A binder for this site on the RapZ C-terminal domain-containing protein from a Chloroflexota bacterium faces a mixed chemical problem. Aromatic and aliphatic side chains, which favor burial away from water, lie among acids and arginines, which need polar partners if they are covered. The binder, a nanobody, has to suit both. All structures and outcomes here are computed predictions, and none comes from an assay.

Target sequence, possibly one domain of the protein: MLLVVADIDRTAPRCAVSSFGYKHGPNSDADWVVDVRFLDNPFWVPELRPLTGLEEPVREFVMRQAAAGDFIQRLASLLGWTLQRGRDRGHNGLRVAVGCTGGRHRSVVMAEALAQQLRQQGIEVDLRHRDVERPDPR

Starting nanobody: QVQLQESGGGLVQAGGSLRLSCAASGYTFDIKGMGWYRQAPGKEREFVAAIFSSGPPYYADSVKGRFTISRDNAKNTVYLQMNSLKPEDTAVYYCAAGTRLHNEWAYWGQGTQVTVSS

Numbering runs sequentially along each chain, without an antibody scheme. In the starting model, the binder's CDR2 loop lies against target D40, W44, V45, F61 and R64, while its CDR3 loop reaches target R37, F43, W44 and R138. Every change is made to the binder, in the best design so far, called the template.

## Variant 1

Problem: Would Y58F, L101R and N103S make the binder better?

Solution: Probably not; it looks far worse. In the template, binder Y58 hydrogen-bonds to target R64, L101 rests against target R37, and N103 hydrogen-bonds to target N41 and D136. Phenylalanine lacks the hydroxyl, arginine may be repelled by R37, and serine has less reach. The variant cannot be placed reliably on the target, so these are only possible causes.

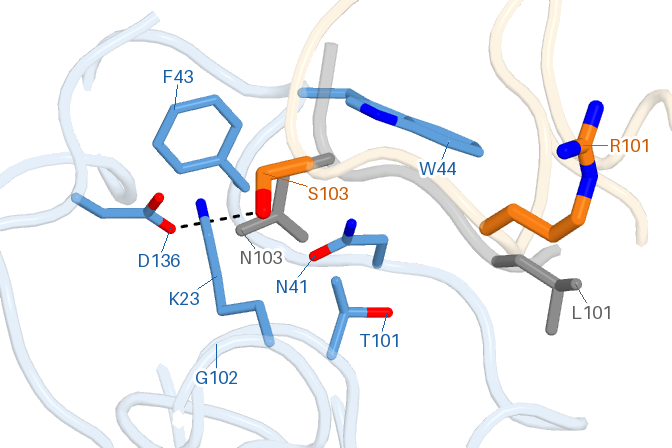
N103S and L101R near target N41, F43, T101 and D136, with old side chains gray, new ones orange and target residues blue. Here and below, any dashes link polar atoms that lie close in one sampled model; the description keeps to bonds found in a majority of the models.

## Variant 2

Problem: Compare the R100E, W105Y variant with the template: which is predicted to bind more tightly?

Solution: The template. Its R100 forms a salt bridge with target D35, although it also lies near the like charge of target R37, and its W105 leans on target W44. Glutamate reverses both charge relationships, and tyrosine offers a smaller ring. With no dependable model of this complex, the two effects cannot be separated.

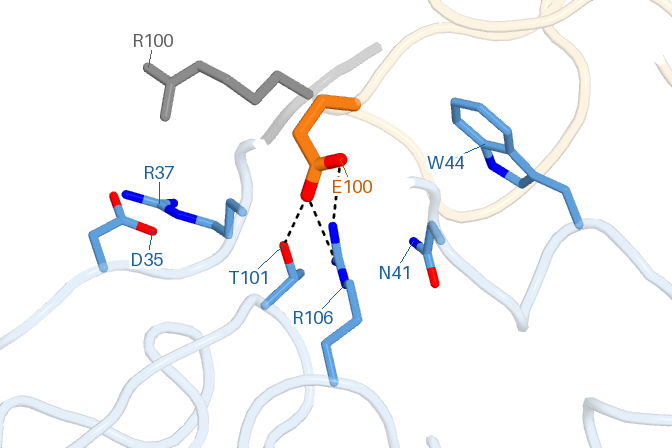
R100E with target D35, R37, T101 and R106.

## Variant 3

Problem: Is the G98A, L101G, W105Y variant expected to be better, worse or the same for binding?

Solution: Far worse. Binder G98 only grazes target W44, while L101 touches target R37 and bonds through its backbone to target T101. The changes add a methyl near W44, remove the leucine side chain and again shrink the ring at 105. Any might matter, since no clear binding mode emerges.

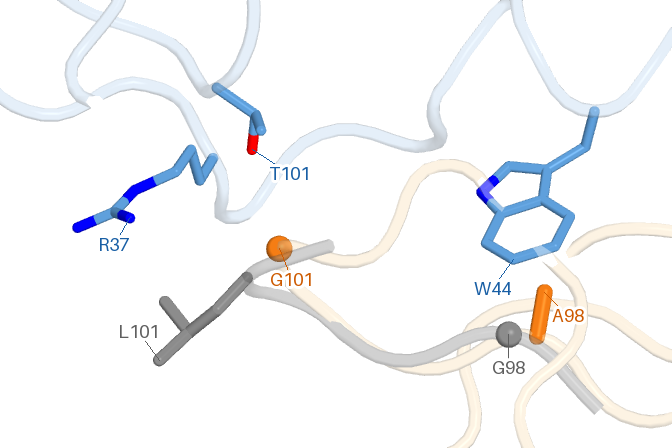
L101G and G98A with target R37, W44 and T101.

## Variant 4

Problem: Would F52V, Y58N and R100Y improve the binder?

Solution: Probably not; it looks much worse. Binder F52 nestles among target D40, W44, V45 and F61, and Y58 covers V45 and F61 beside it. Losing both rings plausibly leaves this largely nonpolar patch underfilled, and tyrosine at 100 cannot form the salt bridge to target D35. The new placement is too uncertain to confirm either idea.

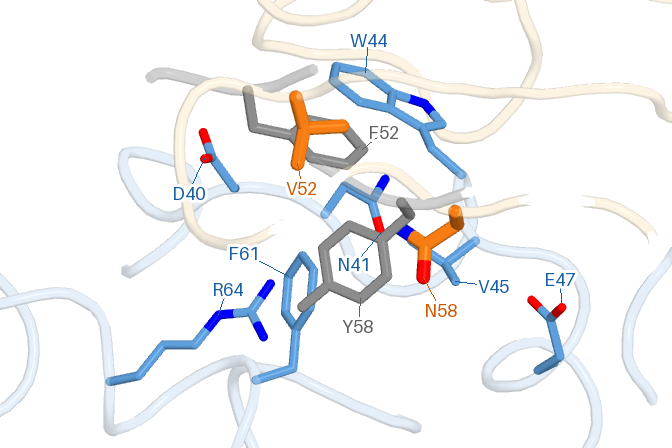
F52V and Y58N with target D40, W44, V45, F61 and R64.

## Variant 5

Problem: Which is predicted to hold the target more tightly, the G33V, Y58W variant or the template?

Solution: The variant. Binder G33 has no lasting contact, whereas V33 reaches target W44. W58 keeps target V45 and F61, extends to L48 and E47, and hydrogen-bonds to E47 in place of R64. Broader nonpolar coverage may explain the gain, though neither change is tested alone. Both enter the template.

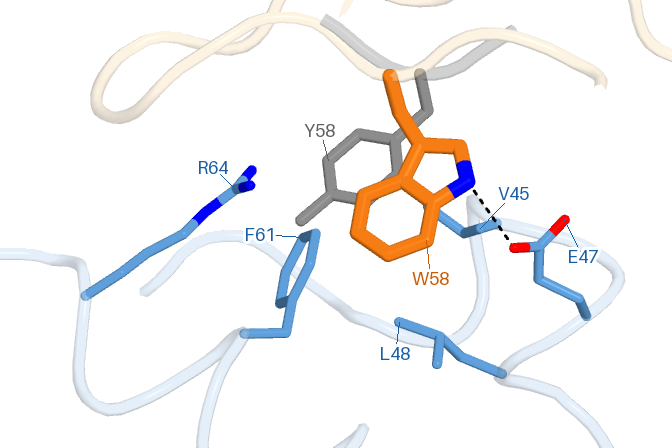
Y58W with target V45, E47, L48, F61 and R64.

## Variant 6

Problem: Should P56L, T99Y and R100P leave binding better, worse or the same?

Solution: Better, by prediction. Binder L56 lies along target R64, as proline did, and adds Q65. Y99, like threonine, only brushes target W44. P100 also just brushes W44, giving up arginine's contact with target R37.

The whole binder shifts. Its P57 backbone now hydrogen-bonds to target R64, W58 rests on R64, and W105 bonds to the backbone of target W44. Binder K32 leaves W44, L101 leaves R37, and S53 loses its bond to target D40. The benefit may come from this new seating as a whole. All three changes are kept.

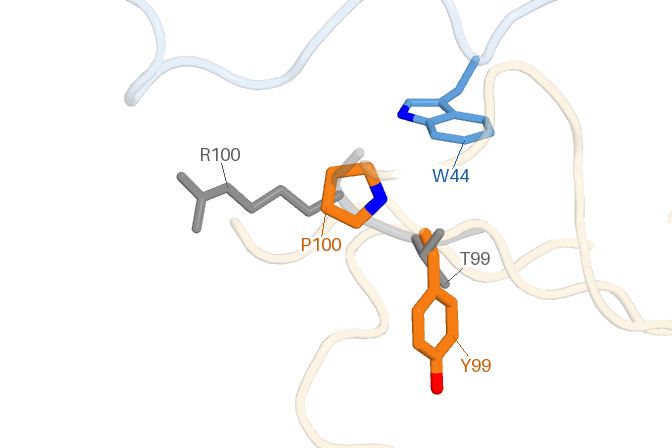
R100P and T99Y near target W44, with the old binder laid onto the new pose.

## Variant 7

Problem: Would F52M, S54R and Y99F make the binder better?

Solution: Probably not; it looks far worse. Methionine replaces the flat binder ring between target W44 and F61 with a flexible chain. Arginine could in principle pair with target D40, but it is much longer than the serine that bonds there. Binder Y99 has little contact to lose, so the first two are likelier suspects, although the variant's position remains unresolved.

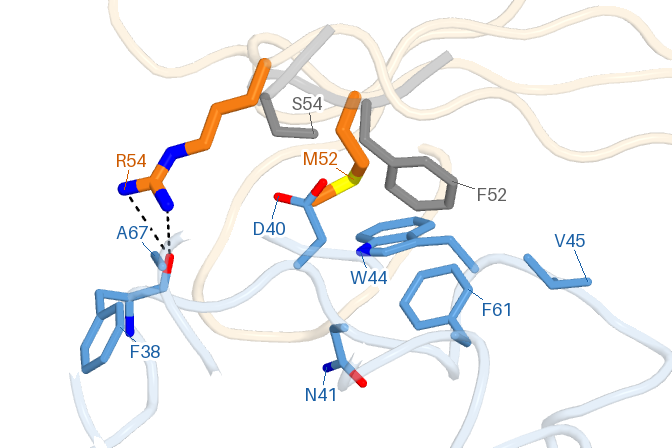
F52M and S54R with target D40, W44, V45 and F61.

## Variant 8

Problem: Compare the S54N, Y99I, E104W variant with the template: which should bind more tightly?

Solution: The template, in the prediction. Binder N54 preserves the hydrogen bond to target D40, and I99 stays at the fringe of target W44. W104 spreads over target F43, W44, P46 and R49, but glutamate's salt bridge to target R138 goes, as does binder N103's contact with F43. The added surface may not repay those losses.

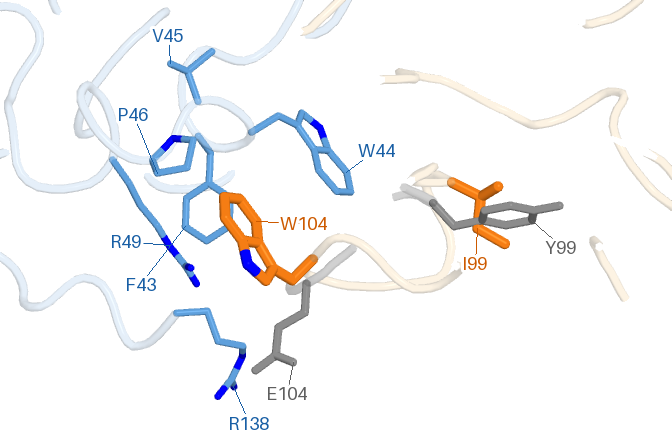
E104W and Y99I with target F43, W44, P46, R49 and R138.

## Variant 9

Problem: Is the S53F, S54E, Y59F variant predicted to be better, worse or the same?

Solution: Much worse. Binder S54 hydrogen-bonds to target D40, so glutamate there would likely set one negative charge against another. Binder S53 only skims D40, but a phenyl ring might crowd it, and Y59 hardly meets target E47. These remain inferences, as no trustworthy arrangement is found.

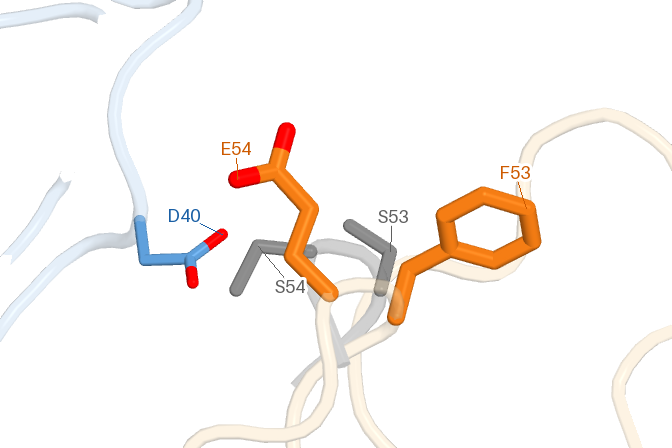
S54E and S53F beside target D40.

## Variant 10

Problem: Would N103S alone make the binder better?

Solution: Probably not; it looks about the same. Serine touches target F43 and R138 just as asparagine does, and binder E104 picks up a salt bridge to target R49 without an evident benefit. In this template, position 103 seems not to need its amide. The change is not adopted.

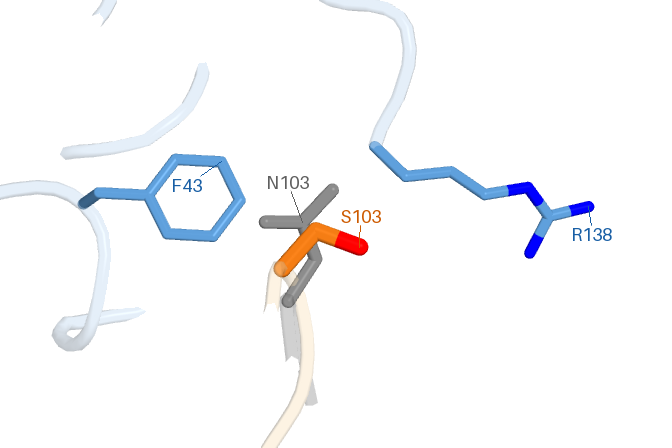
N103S with target F43 and R138.

## Variant 11

Problem: Between the F52Y, N103S, W105Y variant and the template, which has the tighter predicted binding?

Solution: The template, by a wide margin. Since N103S is neutral alone, suspicion falls on the aromatic changes. Y52 brings a hydroxyl into the space among target D40, W44, V45 and F61, while Y105 may not reproduce tryptophan's contact and hydrogen bond with W44. No credible binding geometry is available to decide.

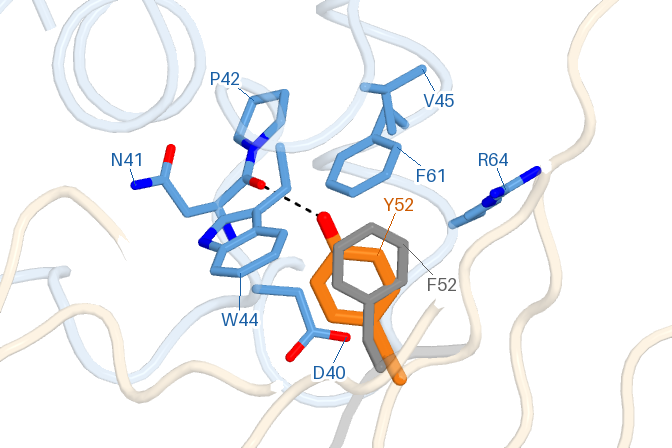
F52Y with target D40, W44, V45, F61 and R64.

## Variant 12

Problem: Are W58Y, L101G and N103S expected to make binding better, worse or the same?

Solution: Better. Binder Y58 keeps tryptophan's contacts with target V45, L48 and F61 and its hydrogen bond to E47, while resting on E47 instead of R64. Position 101 has no persistent contact before or after, and S103 still meets target F43 and R138. Such small differences do not explain the gain. All three changes pass into the template.

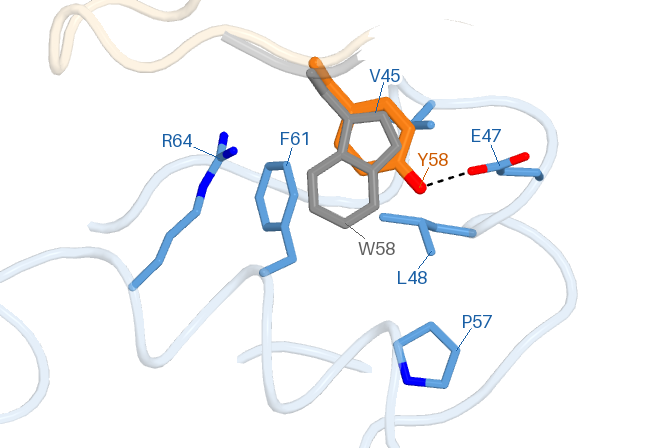
W58Y with target V45, E47, L48, F61 and R64.

## Variant 13

Problem: Would L56N, G98W and Y99D improve the binder?

Solution: Probably not; it looks far worse. Binder L56 lies against target R64 and Q65, whose carbon chains may suit leucine better than a polar amide. At the edge of target W44, binder position 98 gains great bulk and position 99 a charge. The variant finds no convincing placement, leaving the cause open.

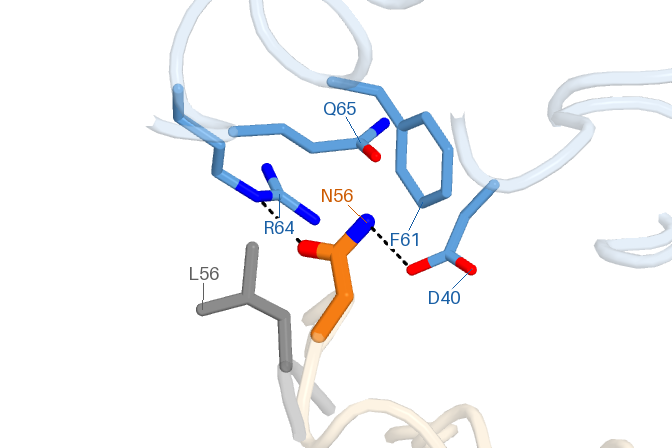
L56N with target D40, F61, R64 and Q65.

## Variant 14

Problem: Compare the P57T variant with the template: which is modelled to bind more tightly?

Solution: The template, by far. Binder P57 hydrogen-bonds to target R64 through its backbone, which threonine could also do, yet the variant has no well-defined bound position. Proline restricts backbone rotation, so its role may be to hold CDR2 in a shape that fits.

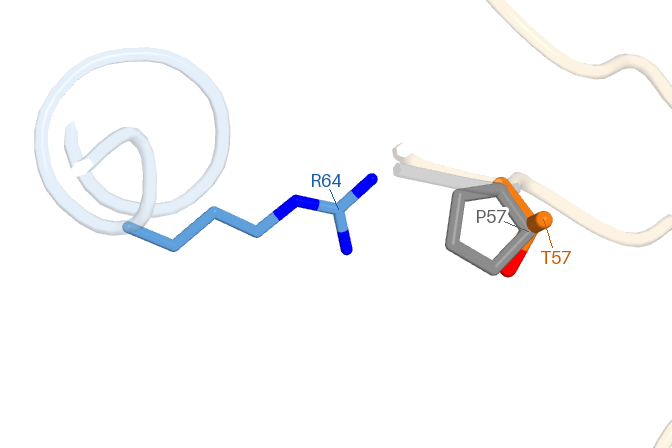
P57T beside target R64.

## Variant 15

Problem: Is the F52Y, W105Y variant predicted to be better, worse or the same?

Solution: Far worse, as with this pair on the earlier template. Both binder rings normally meet target W44. An extra hydroxyl at 52 or a smaller ring at 105 could spoil that fit, but the modelled complex is unreliable, and neither change is tried by itself.

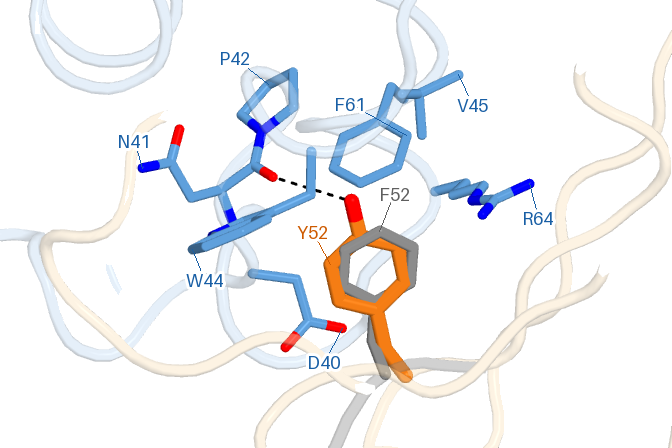
F52Y with target D40, N41, W44, V45 and F61.

## Variant 16

Problem: Would P57W make the binder better?

Solution: Probably not; it looks much worse, even though the backbone bond to target R64 survives. Binder F52 loses target V45 and Y58 no longer rests on target E47, while binder F47 gains V45 and L56 gains target D40 and F61. Together with P57T, this rearrangement suggests that proline matters for positioning its neighbors.

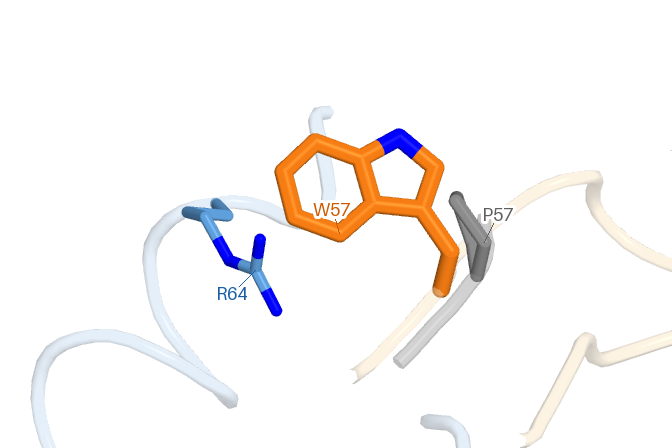
P57W beside target R64.

## Variant 17

Problem: Which is expected to bind more tightly, the L56M, G98L variant or the template?

Solution: The template, by a large margin. Methionine remains nonpolar but may cover target R64 and Q65 less well than branched leucine. Binder L98 adds bulk near target W44, and every variant enlarging G98 fares badly, hinting at limited room. Other changes always accompany it, however, and this complex is too uncertain to show a clash.

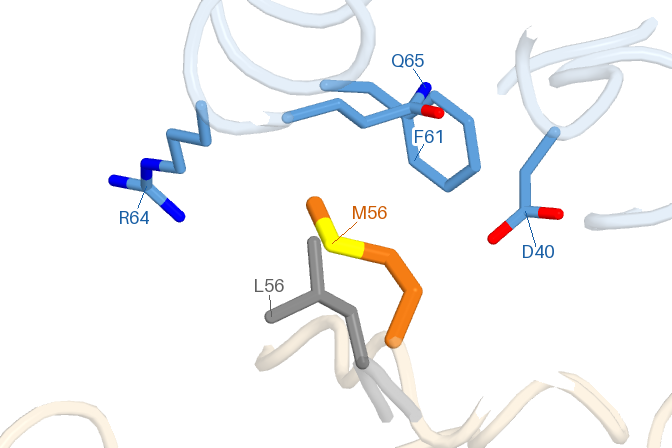
L56M with target D40, F61, R64 and Q65.

## Variant 18

Problem: Should P100E leave binding better, worse or the same?

Solution: Better, as computed. Binder P100 makes no steady contact, whereas E100 lies against target R37, hydrogen-bonds to target T101 and forms a salt bridge with target R106. An acid suits these basic neighbors, apparently enough to outweigh the lost salt bridge between binder E104 and target R138. The earlier setback with glutamate here may reflect its partner W105Y or the different template. This change is kept.

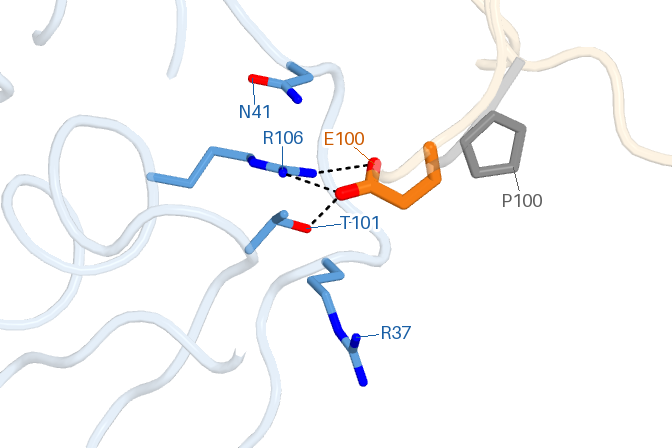
P100E with target R37, N41, T101 and R106.

## What the target favors

The best design is variant 18, which is predicted to bind far better than the start and has a confidently modelled interface. It carries G33V, P56L, T99Y, R100E, L101G and N103S, with tyrosine restored at 58.

Final nanobody: QVQLQESGGGLVQAGGSLRLSCAASGYTFDIKVMGWYRQAPGKEREFVAAIFSSGLPYYADSVKGRFTISRDNAKNTVYLQMNSLKPEDTAVYYCAAGYEGHSEWAYWGQGTQVTVSS

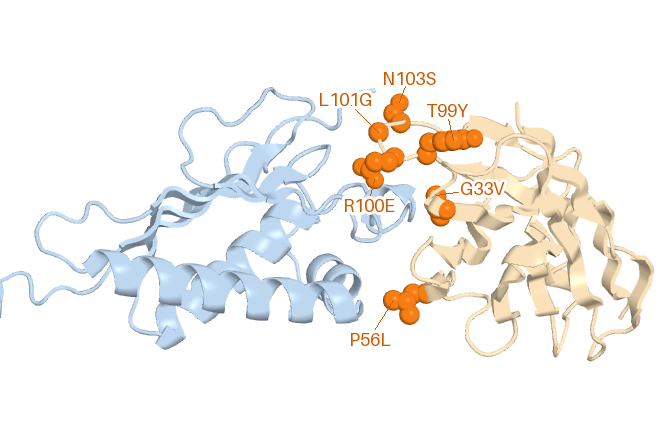
The final complex, with the target pale blue, the binder pale orange and side chains that differ from the start as orange spheres.

The predictions favor nonpolar cover for target W44, V45, L48 and F61. Binder F52 sits centrally, V33 and W105 meet W44, and framework F47 covers target P46. Position 58 accommodates an aromatic ring that can hydrogen-bond to target E47, either tyrosine or tryptophan, and L56 lies along target R64 and Q65.

Around this patch, they favor a small hydrogen-bond donor at binder 54 for target D40, proline at 57 with its backbone bonded to target R64, and glutamate at 100 for target R37, T101 and R106. Serine or asparagine serves at 103. The preferences at 57 and 100 are the best supported, since single changes demonstrate them.

Above all, the predictions argue against replacing binder P57. With less certainty, because these changes come in groups, they also discourage replacing F52 or W105, enlarging G98, and putting a long charged side chain at 54.